# Side-chain swaps in a minibinder against a Burkholderiaceae DNA methyltransferase

The target is a site-specific DNA-methyltransferase (adenine-specific) from Burkholderiaceae.

Target sequence: MSKAAKRKFEGTASDPHKQLLSFFKAFGHRHSMHEVFSDFVELSALTISNAVDRHQFDAREKRYLEIVKRYEREDLERFSHMLGALTLTFEDRVQQLVPHGDGLADVLGQTYMMLELGNDRAGQFFTPYSVSRLMASINIGDGNPYVDRDGFVTISEPACGAGGMVIACADALHDAGRNYQQTMHATCIDIDPRCVHMAYVQLSLLNIPAIVVHGNALSVEAWGTWFTPAHILGGWGAKLRVKRFREAMESLTPESVDTDESAAPSLPTGSTDLEVESILHVSADPEQARLTTPAMRVFVPDDQLALF

Starting binder: MDKKELLKFMEEFISDIDPDEENDEIKELKEEAKELLEEYEDSEDKNGLGFIAALIIFRQIKYRYDELKEELEE

Folding the sequences together gives this model.
Amino acid sequence: MSKAAKRKFEGTASDPHKQLLSFFKAFGHRHSMHEVFSDFVELSALTISNAVDRHQFDAREKRYLEIVKRYEREDLERFSHMLGALTLTFEDRVQQLVPHGDGLADVLGQTYMMLELGNDRAGQFFTPYSVSRLMASINIGDGNPYVDRDGFVTISEPACGAGGMVIACADALHDAGRNYQQTMHATCIDIDPRCVHMAYVQLSLLNIPAIVVHGNALSVEAWGTWFTPAHILGGWGAKLRVKRFREAMESLTPESVDTDESAAPSLPTGSTDLEVESILHVSADPEQARLTTPAMRVFVPDDQLALF
Amino acid sequence: MDKKELLKFMEEFISDIDPDEENDEIKELKEEAKELLEEYEDSEDKNGLGFIAALIIFRQIKYRYDELKEELEE
């Protein structure tokens, strides 16, 4: 990140966000910043998940205990302050949210870049949020026709990174006068477990209904499934099954092919999440999901271009 | 706020849900709140992470409940 970008951050970032960055920098020499960042997002994901996803509790609690063995009590207390600061950072954004204003943010992606973690071989590059926001506004438009048809739009991100595109879609729905917590569902996939944890934490804190898959969309493999609290609490497993059933029944009645709507394909669409779920062979129902060894391939349908 | 206060807020929220207004979605949400309360009451502190996660989930339960109530009043 440039010196000018660091100065802009320091001049415009909220107090909780600056405090989060300060907490990262307080870790000592025993832990690299890459390790601290990765452990923070994983510990945060595990604790959020274990408060709401009862079917995966035992495996995720075991993983939590494995991570915390590497830290002193003072460090673990700092992780809790960091999750608190991250939560307040998102709350400030949501409370200040106005149509076409500054919007939401990819807070963890920005924090990652401010810690200069993208500058080495272990680093990751995240799409700038302004780019994601522009692309999402094109995709969503005045409220996306699938919201009018289905009550919600489905979004598929087969390489989701920190979830910035999904957050940008929530922004775009809000700009269009929609409640994004009720009018979207996202299925996200990333091969990098750090990205999976970043996306899960951010989408959970923004109350976005989502499924975040640790897997490989190109080889059609799924290794773990993370359900955001909004997905679980909103009964989205059932909503997605109803949508999938309705679409299957429609494909059996050729009369629906007779409409001329295909002749006006001016709206880009990302509403294929039910197809991704079916192809990934993962359940949208938390009661059926388990942390298992990889056994299945993951396939993304042809029209799942979530970045577009 | 501390763990004791959060548990009290959860208990009050659950007891304040009007039984006559419980559709299937509100019943399921009430059960989620009860399970959160029971698990959190017996949980270890986890150096503060447990408290923050329980607070996050409880707030989202309240937000969802408020949305469901608003839909019923329409």

All structures and outcomes here are computed predictions, and none is an experimental measurement.

## Trial 1: L29N, E35L, I61M, E67Q

Swapping in L29N, E35L, I61M and E67Q makes predicted binding far weaker than for the parent sequence (the best design so far, here the starting binder). In the parent, L29 grazes target L233 and I61 packs against it, E35 forms a salt bridge with target R54, and E67 hydrogen-bonds to target N179 and Q182. Leucine cannot keep that salt bridge, but the variant has no reliable pose, so the loss cannot be traced to one swap.

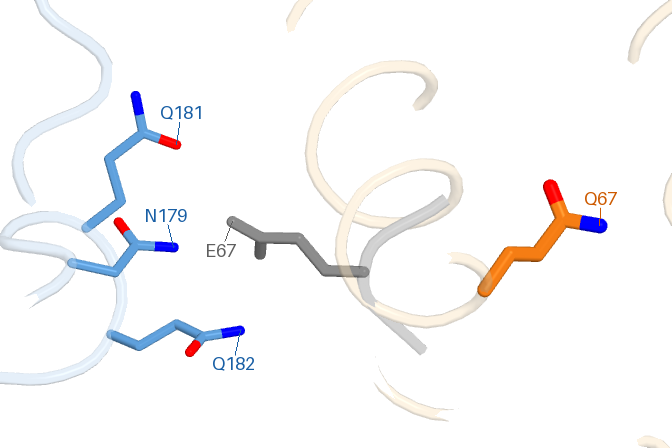
E67Q near target N179, Q181 and Q182, with the variant overlaid on the parent's pose (old side chain gray, new one orange, target residues blue). Throughout, dashed lines are the polar contacts of just the one model drawn; the text follows the consensus of the predictions, so the two can differ.

## Trial 2: A53S, I57L, E67Y

With A53S, I57L and E67Y, the design ranks far worse. It also docks differently. On binder helix 3, A53 lies against target T47 and I57 against target A51, V52 and P229. Their replacements land elsewhere: S53 hydrogen-bonds to target E91, and L57 rests on target T87. Y67 finds no lasting partner. A hydroxyl and a differently branched side chain may fit the original, largely nonpolar surface poorly.

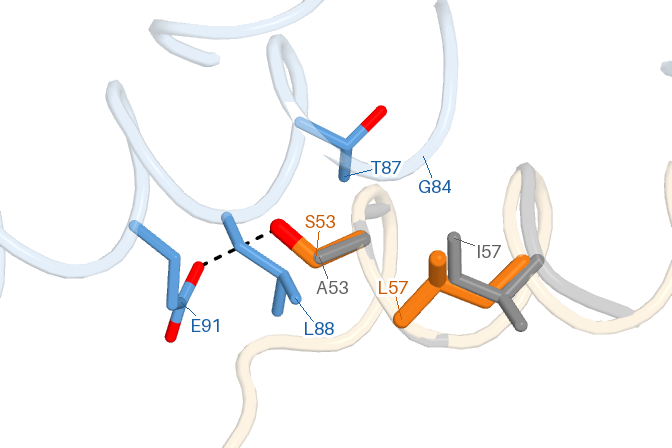
I57L and A53S near target G84, T87, L88 and E91, with the old binder overlaid on the new pose.

## Trial 3: N47Q, L49V, I57Q

The combination N47Q, L49V and I57Q is much less likely to bind, by the model. No convincing pose emerges. The parent's loop residue N47 hydrogen-bonds to target R73 and, through backbone, to target S80, while L49 sits against target T47, S80 and L83. Valine shortens that hydrophobic anchor, and Q57 offers a polar amide to a nonpolar patch. Either could be costly.

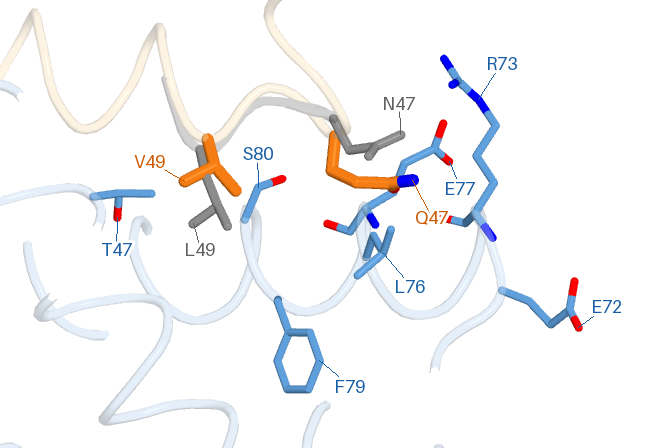
L49V and N47Q overlaid on the parent's pose, near target T47, R73, L76, E77 and S80.

## Trial 4: L49V, I61Q, Y63V

Predicted binding is sharply reduced by L49V, I61Q and Y63V. The model cannot place the variant with confidence. Binder Y63 only brushes target N207, so the likelier causes are the shorter side chain at 49 and the polar replacement for I61, which covers target L233.

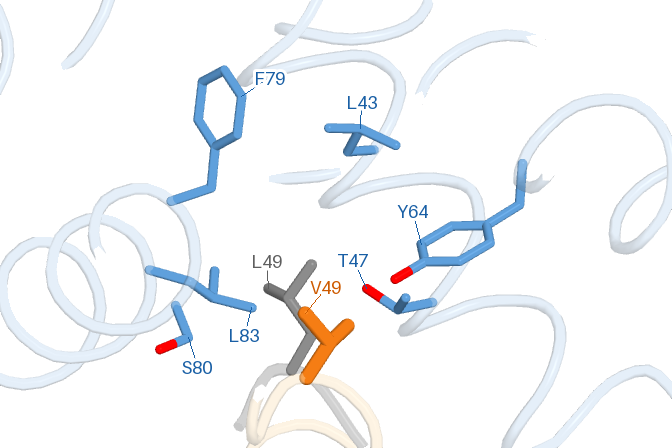
L49V overlaid on the parent's pose, among target L43, T47, Y64, F79, S80 and L83.

## Trial 5: E32R, E35K, L36F, R59H

E32R, E35K, L36F and R59H together rank far worse. Binder R32 keeps E32's contact with target L233 and adds hydrogen bonds to the backbone of target I232 and L233, while F36 packs on target A51, which L36 hardly reaches. However, K35 loses the salt bridge to target R54, H59 loses the one to target E91, and binder N47 lets go of target R73. These losses appear to outweigh the gains, and new positive charges near R54 may add repulsion.

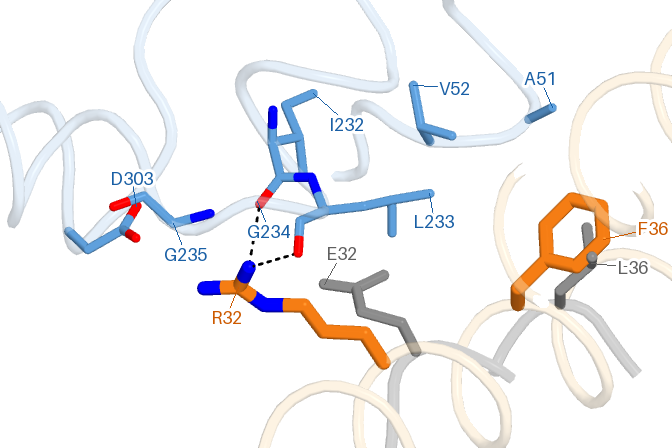
E32R and L36F with target A51, V52, I232 and L233.

## Trial 6: A53Y, Q60T, R64F, E71T

The variant carrying A53Y, Q60T, R64F and E71T has far weaker predicted binding. Its pose is unresolved. Tyrosine may be too bulky where binder A53 meets target T47, and threonine is probably too short to copy Q60's hydrogen bond to the backbone of target S204. R64F removes a positive charge near target K239, but any benefit is hidden. Binder E71 has no stable contact to lose.

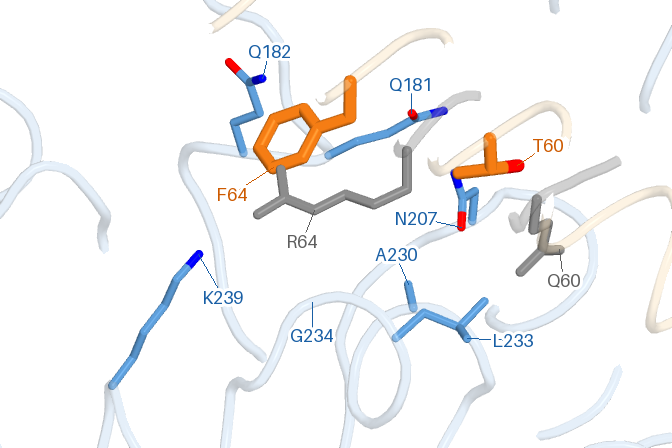
Q60T and R64F overlaid on the parent's pose, near target Q182, N207, L233 and K239.

## Trial 7: E39G, K46R, L49A, Q60M

After E39G, K46R, L49A and Q60M, the design is much less likely to bind, by the model. With no dependable pose, only the old contacts offer clues. Glycine removes E39's salt bridge to target R54 and may loosen binder helix 2. Alanine strips most of the anchor at 49, and methionine cannot donate Q60's hydrogen bond. K46R at least keeps the charge that pairs with target E61.

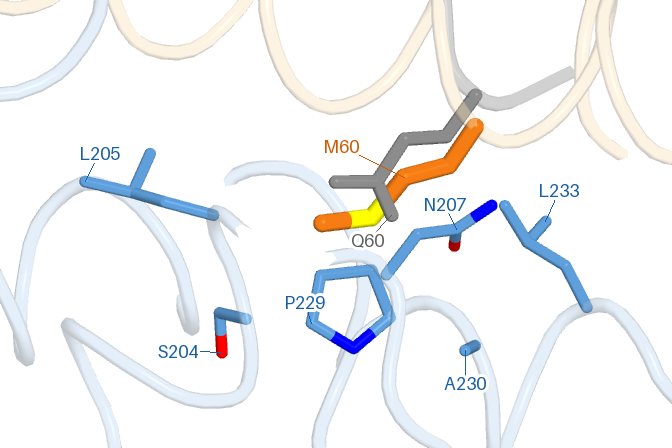
Q60M overlaid on the parent's pose, near target S204, L205, N207 and P229.

## Trial 8: L36F, I52T, R59A

L36F, I52T and R59A leave predicted binding greatly reduced. The binder has no well-defined placement. Threonine is smaller and more polar than binder I52, which lies against target S80 and L83, and alanine cannot pair with target E91. Like trial 5, this variant combines F36 with the loss of R59, so those effects remain entangled.

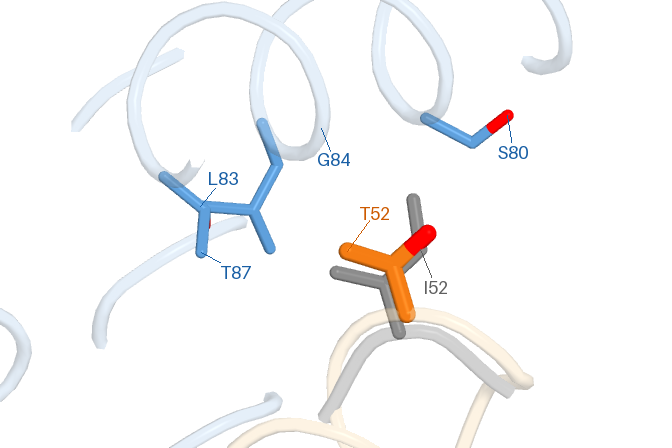
I52T overlaid on the parent's pose, beside target S80, L83, G84 and T87.

## Trial 9: K46M, L49H, E71A

The design ranks far worse with K46M, L49H and E71A. No trustworthy pose is found. Methionine gives up K46's salt bridge to target E61, and histidine brings a polar ring to the spot where leucine meets target L83. Binder E71 has no regular partner, making it the least likely cause.

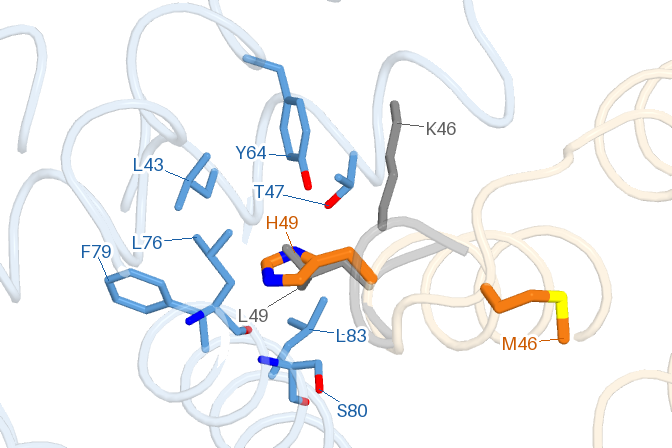
L49H and K46M overlaid on the parent's pose, near target L43, T47, Y64, S80 and L83.

## Trial 10: E39D, L49I, Y63Q

Predicted binding is weaker with E39D, L49I and Y63Q, though the drop is smaller than in earlier trials. Binder I49 keeps leucine's partners and adds a backbone hydrogen bond to target S80, suggesting that a nonpolar side chain of equal size fits. Q63 gains a hydrogen bond to target Q181. The shorter D39, however, no longer reaches target R54. The pose also shifts, separating binder K46 from target E61 and Y64, and binder N47 from target R73.

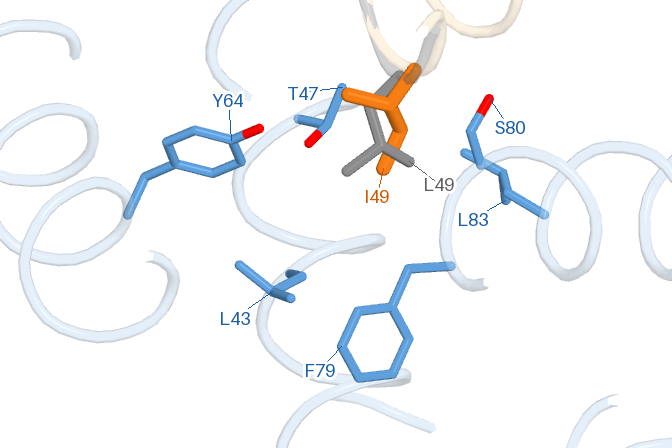
L49I among target L43, T47, Y64, F79, S80 and L83.

## Trial 11: E32Y, E39Q, E67Q

With E32Y, E39Q and E67Q, predicted binding is improved, and this becomes the parent sequence. Binder Y32 spreads across target I232 as well as L233. Q39 trades the R54 salt bridge for a hydrogen bond to the backbone of target N50, and Q67 rests on target Q182 without E67's hydrogen bonds. As the pose shifts, binder N47 bonds to target Y64, and binder Y63 to target N179 and Q181.

The K46 and N47 contacts lost in trial 10 disappear here too, so they seem dispensable. E67Q also appears in trial 1, which shows how little a group's outcome says about one member.

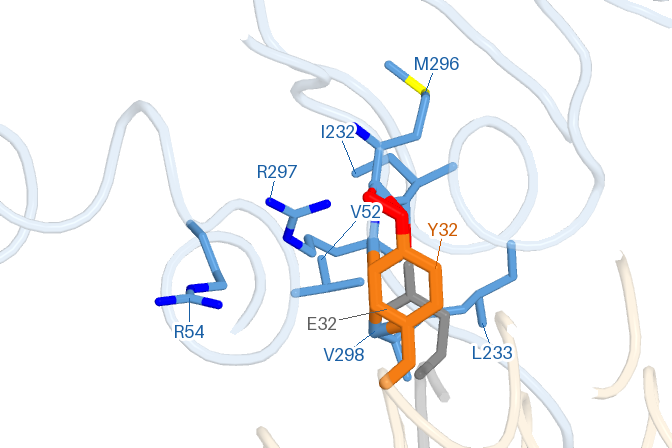
E32Y with target V52, R54, I232 and L233.

## Trial 12: E28M, E35Y, L49I

Adding E28M, E35Y and L49I leaves predicted binding essentially unchanged, so the parent sequence stays. Binder M28 reaches target L233, where E28 has no steady contact. Y35 exchanges the R54 salt bridge for packing on target A51, V52 and R54, plus a hydrogen bond to the backbone of target N50. I49 adds target L43 and T47 to leucine's partners. The pose moves and binder N47 loses its bond to target Y64, but the contacts do not clearly explain why the additions bring no gain.

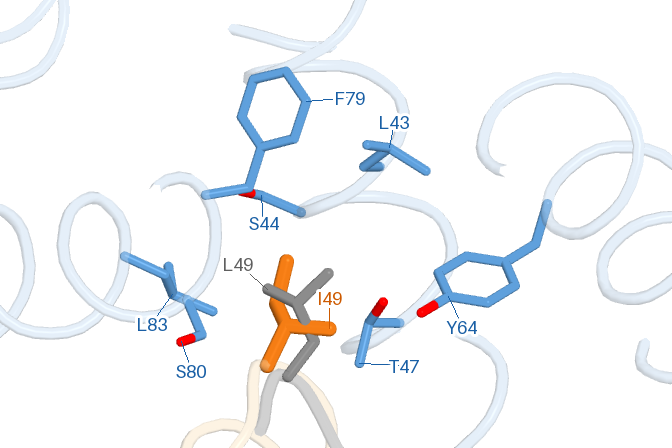
L49I surrounded by target L43, S44, T47, Y64, F79, S80 and L83.

## Trial 13: E25D, Y32E, E35Y, I57V

The design with E25D, Y32E, E35Y and I57V ranks better and becomes the parent sequence. Binder Y35 makes the same contacts as in trial 12, but now the restored E32 supplies a salt bridge to target R54 while still touching target L233. Position 25 has no steady contact before or after.

Binder V57 keeps target A51 and P229 but releases V52. In the shifted pose, binder L49 gains target F79, A53 gains target I48, and I56 gains target T87, although binder Y63 loses its bonds to target N179 and Q181. Valine is β-branched like isoleucine but smaller, and may let helix 3 settle closer. No variant tests that alone.

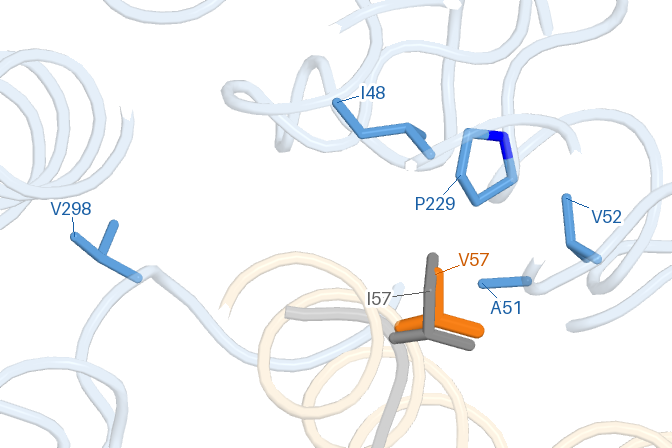
I57V beside target I48, A51, V52, P229 and V298.

## Trial 14: I61M, R64D, E70K

I61M, R64D and E70K make predicted binding far weaker. Binder M61 still packs on target L233. D64 removes the like-charge pairing with target K239 but forms no salt bridge, only skimming L233, and position 70 still lacks a partner. The pose shifts and binder Q60 loses its hydrogen bond to the backbone of target S204, a plausible source of the drop.

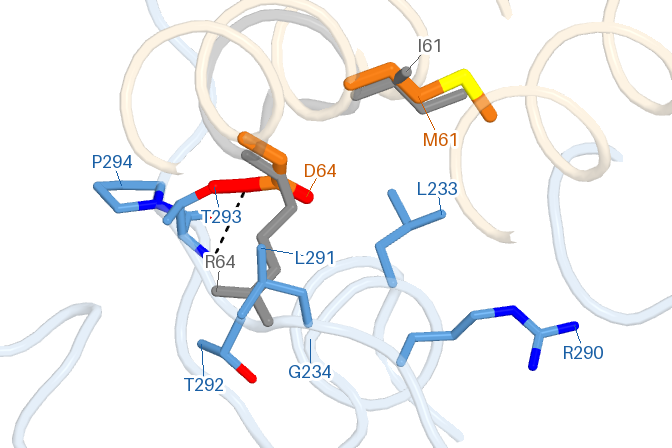
R64D and I61M near target L233, G234 and R290 through P294.

## What this target wants from a binder

The best design comes from trial 13. It carries E25D, E35Y, E39Q, I57V and E67Q relative to the start, and its predicted interface is confident.

Final binder: MDKKELLKFMEEFISDIDPDEENDDIKELKEEAKYLLEQYEDSEDKNGLGFIAALIVFRQIKYRYDQLKEELEE

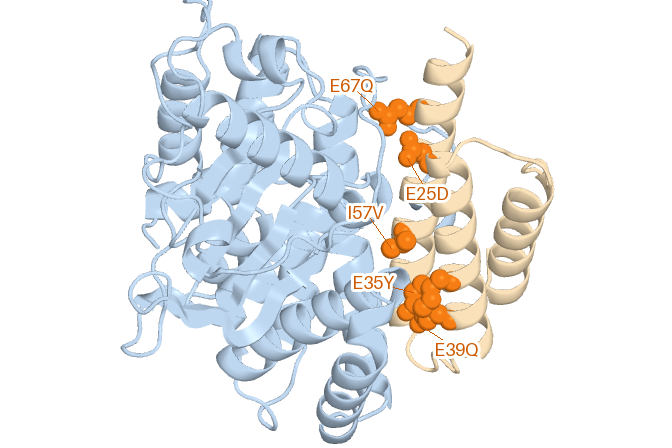
The final complex, with the target pale blue, the binder pale orange and side chains that differ from the start as orange spheres.

Every trial combines swaps, so the preferences at each position are inferences. The predictions favor a nonpolar face on binder helix 3. That means leucine at 49 against target L43, Y64, F79 and L83, with isoleucine possibly tolerated. It also means a small alanine at 53 against target T47 and I48, and valine or isoleucine at 57 against target A51 and P229. Isoleucines at binder 52, 56 and 61 cover target L83, L205 and L233, respectively.

Around that face, the predictions favor keeping binder R59 paired with target E91, Q60 bonded to the backbone of target S204, and N47 beside target S80. On helix 2, they favor an acid that reaches target R54, here E32, alongside Y35 lying over target A51 and V52.

Changes to avoid, by the model, are smaller or polar residues at binder 49 and 52, larger or polar ones at 53, leucine or glutamine at 57, replacements for R59, Q60 or I61, and positive charges at 32 and 35. Extra contacts do not guarantee stronger predicted binding, and neither variant that removes binder R64's apparent repulsion with target K239 ranks better.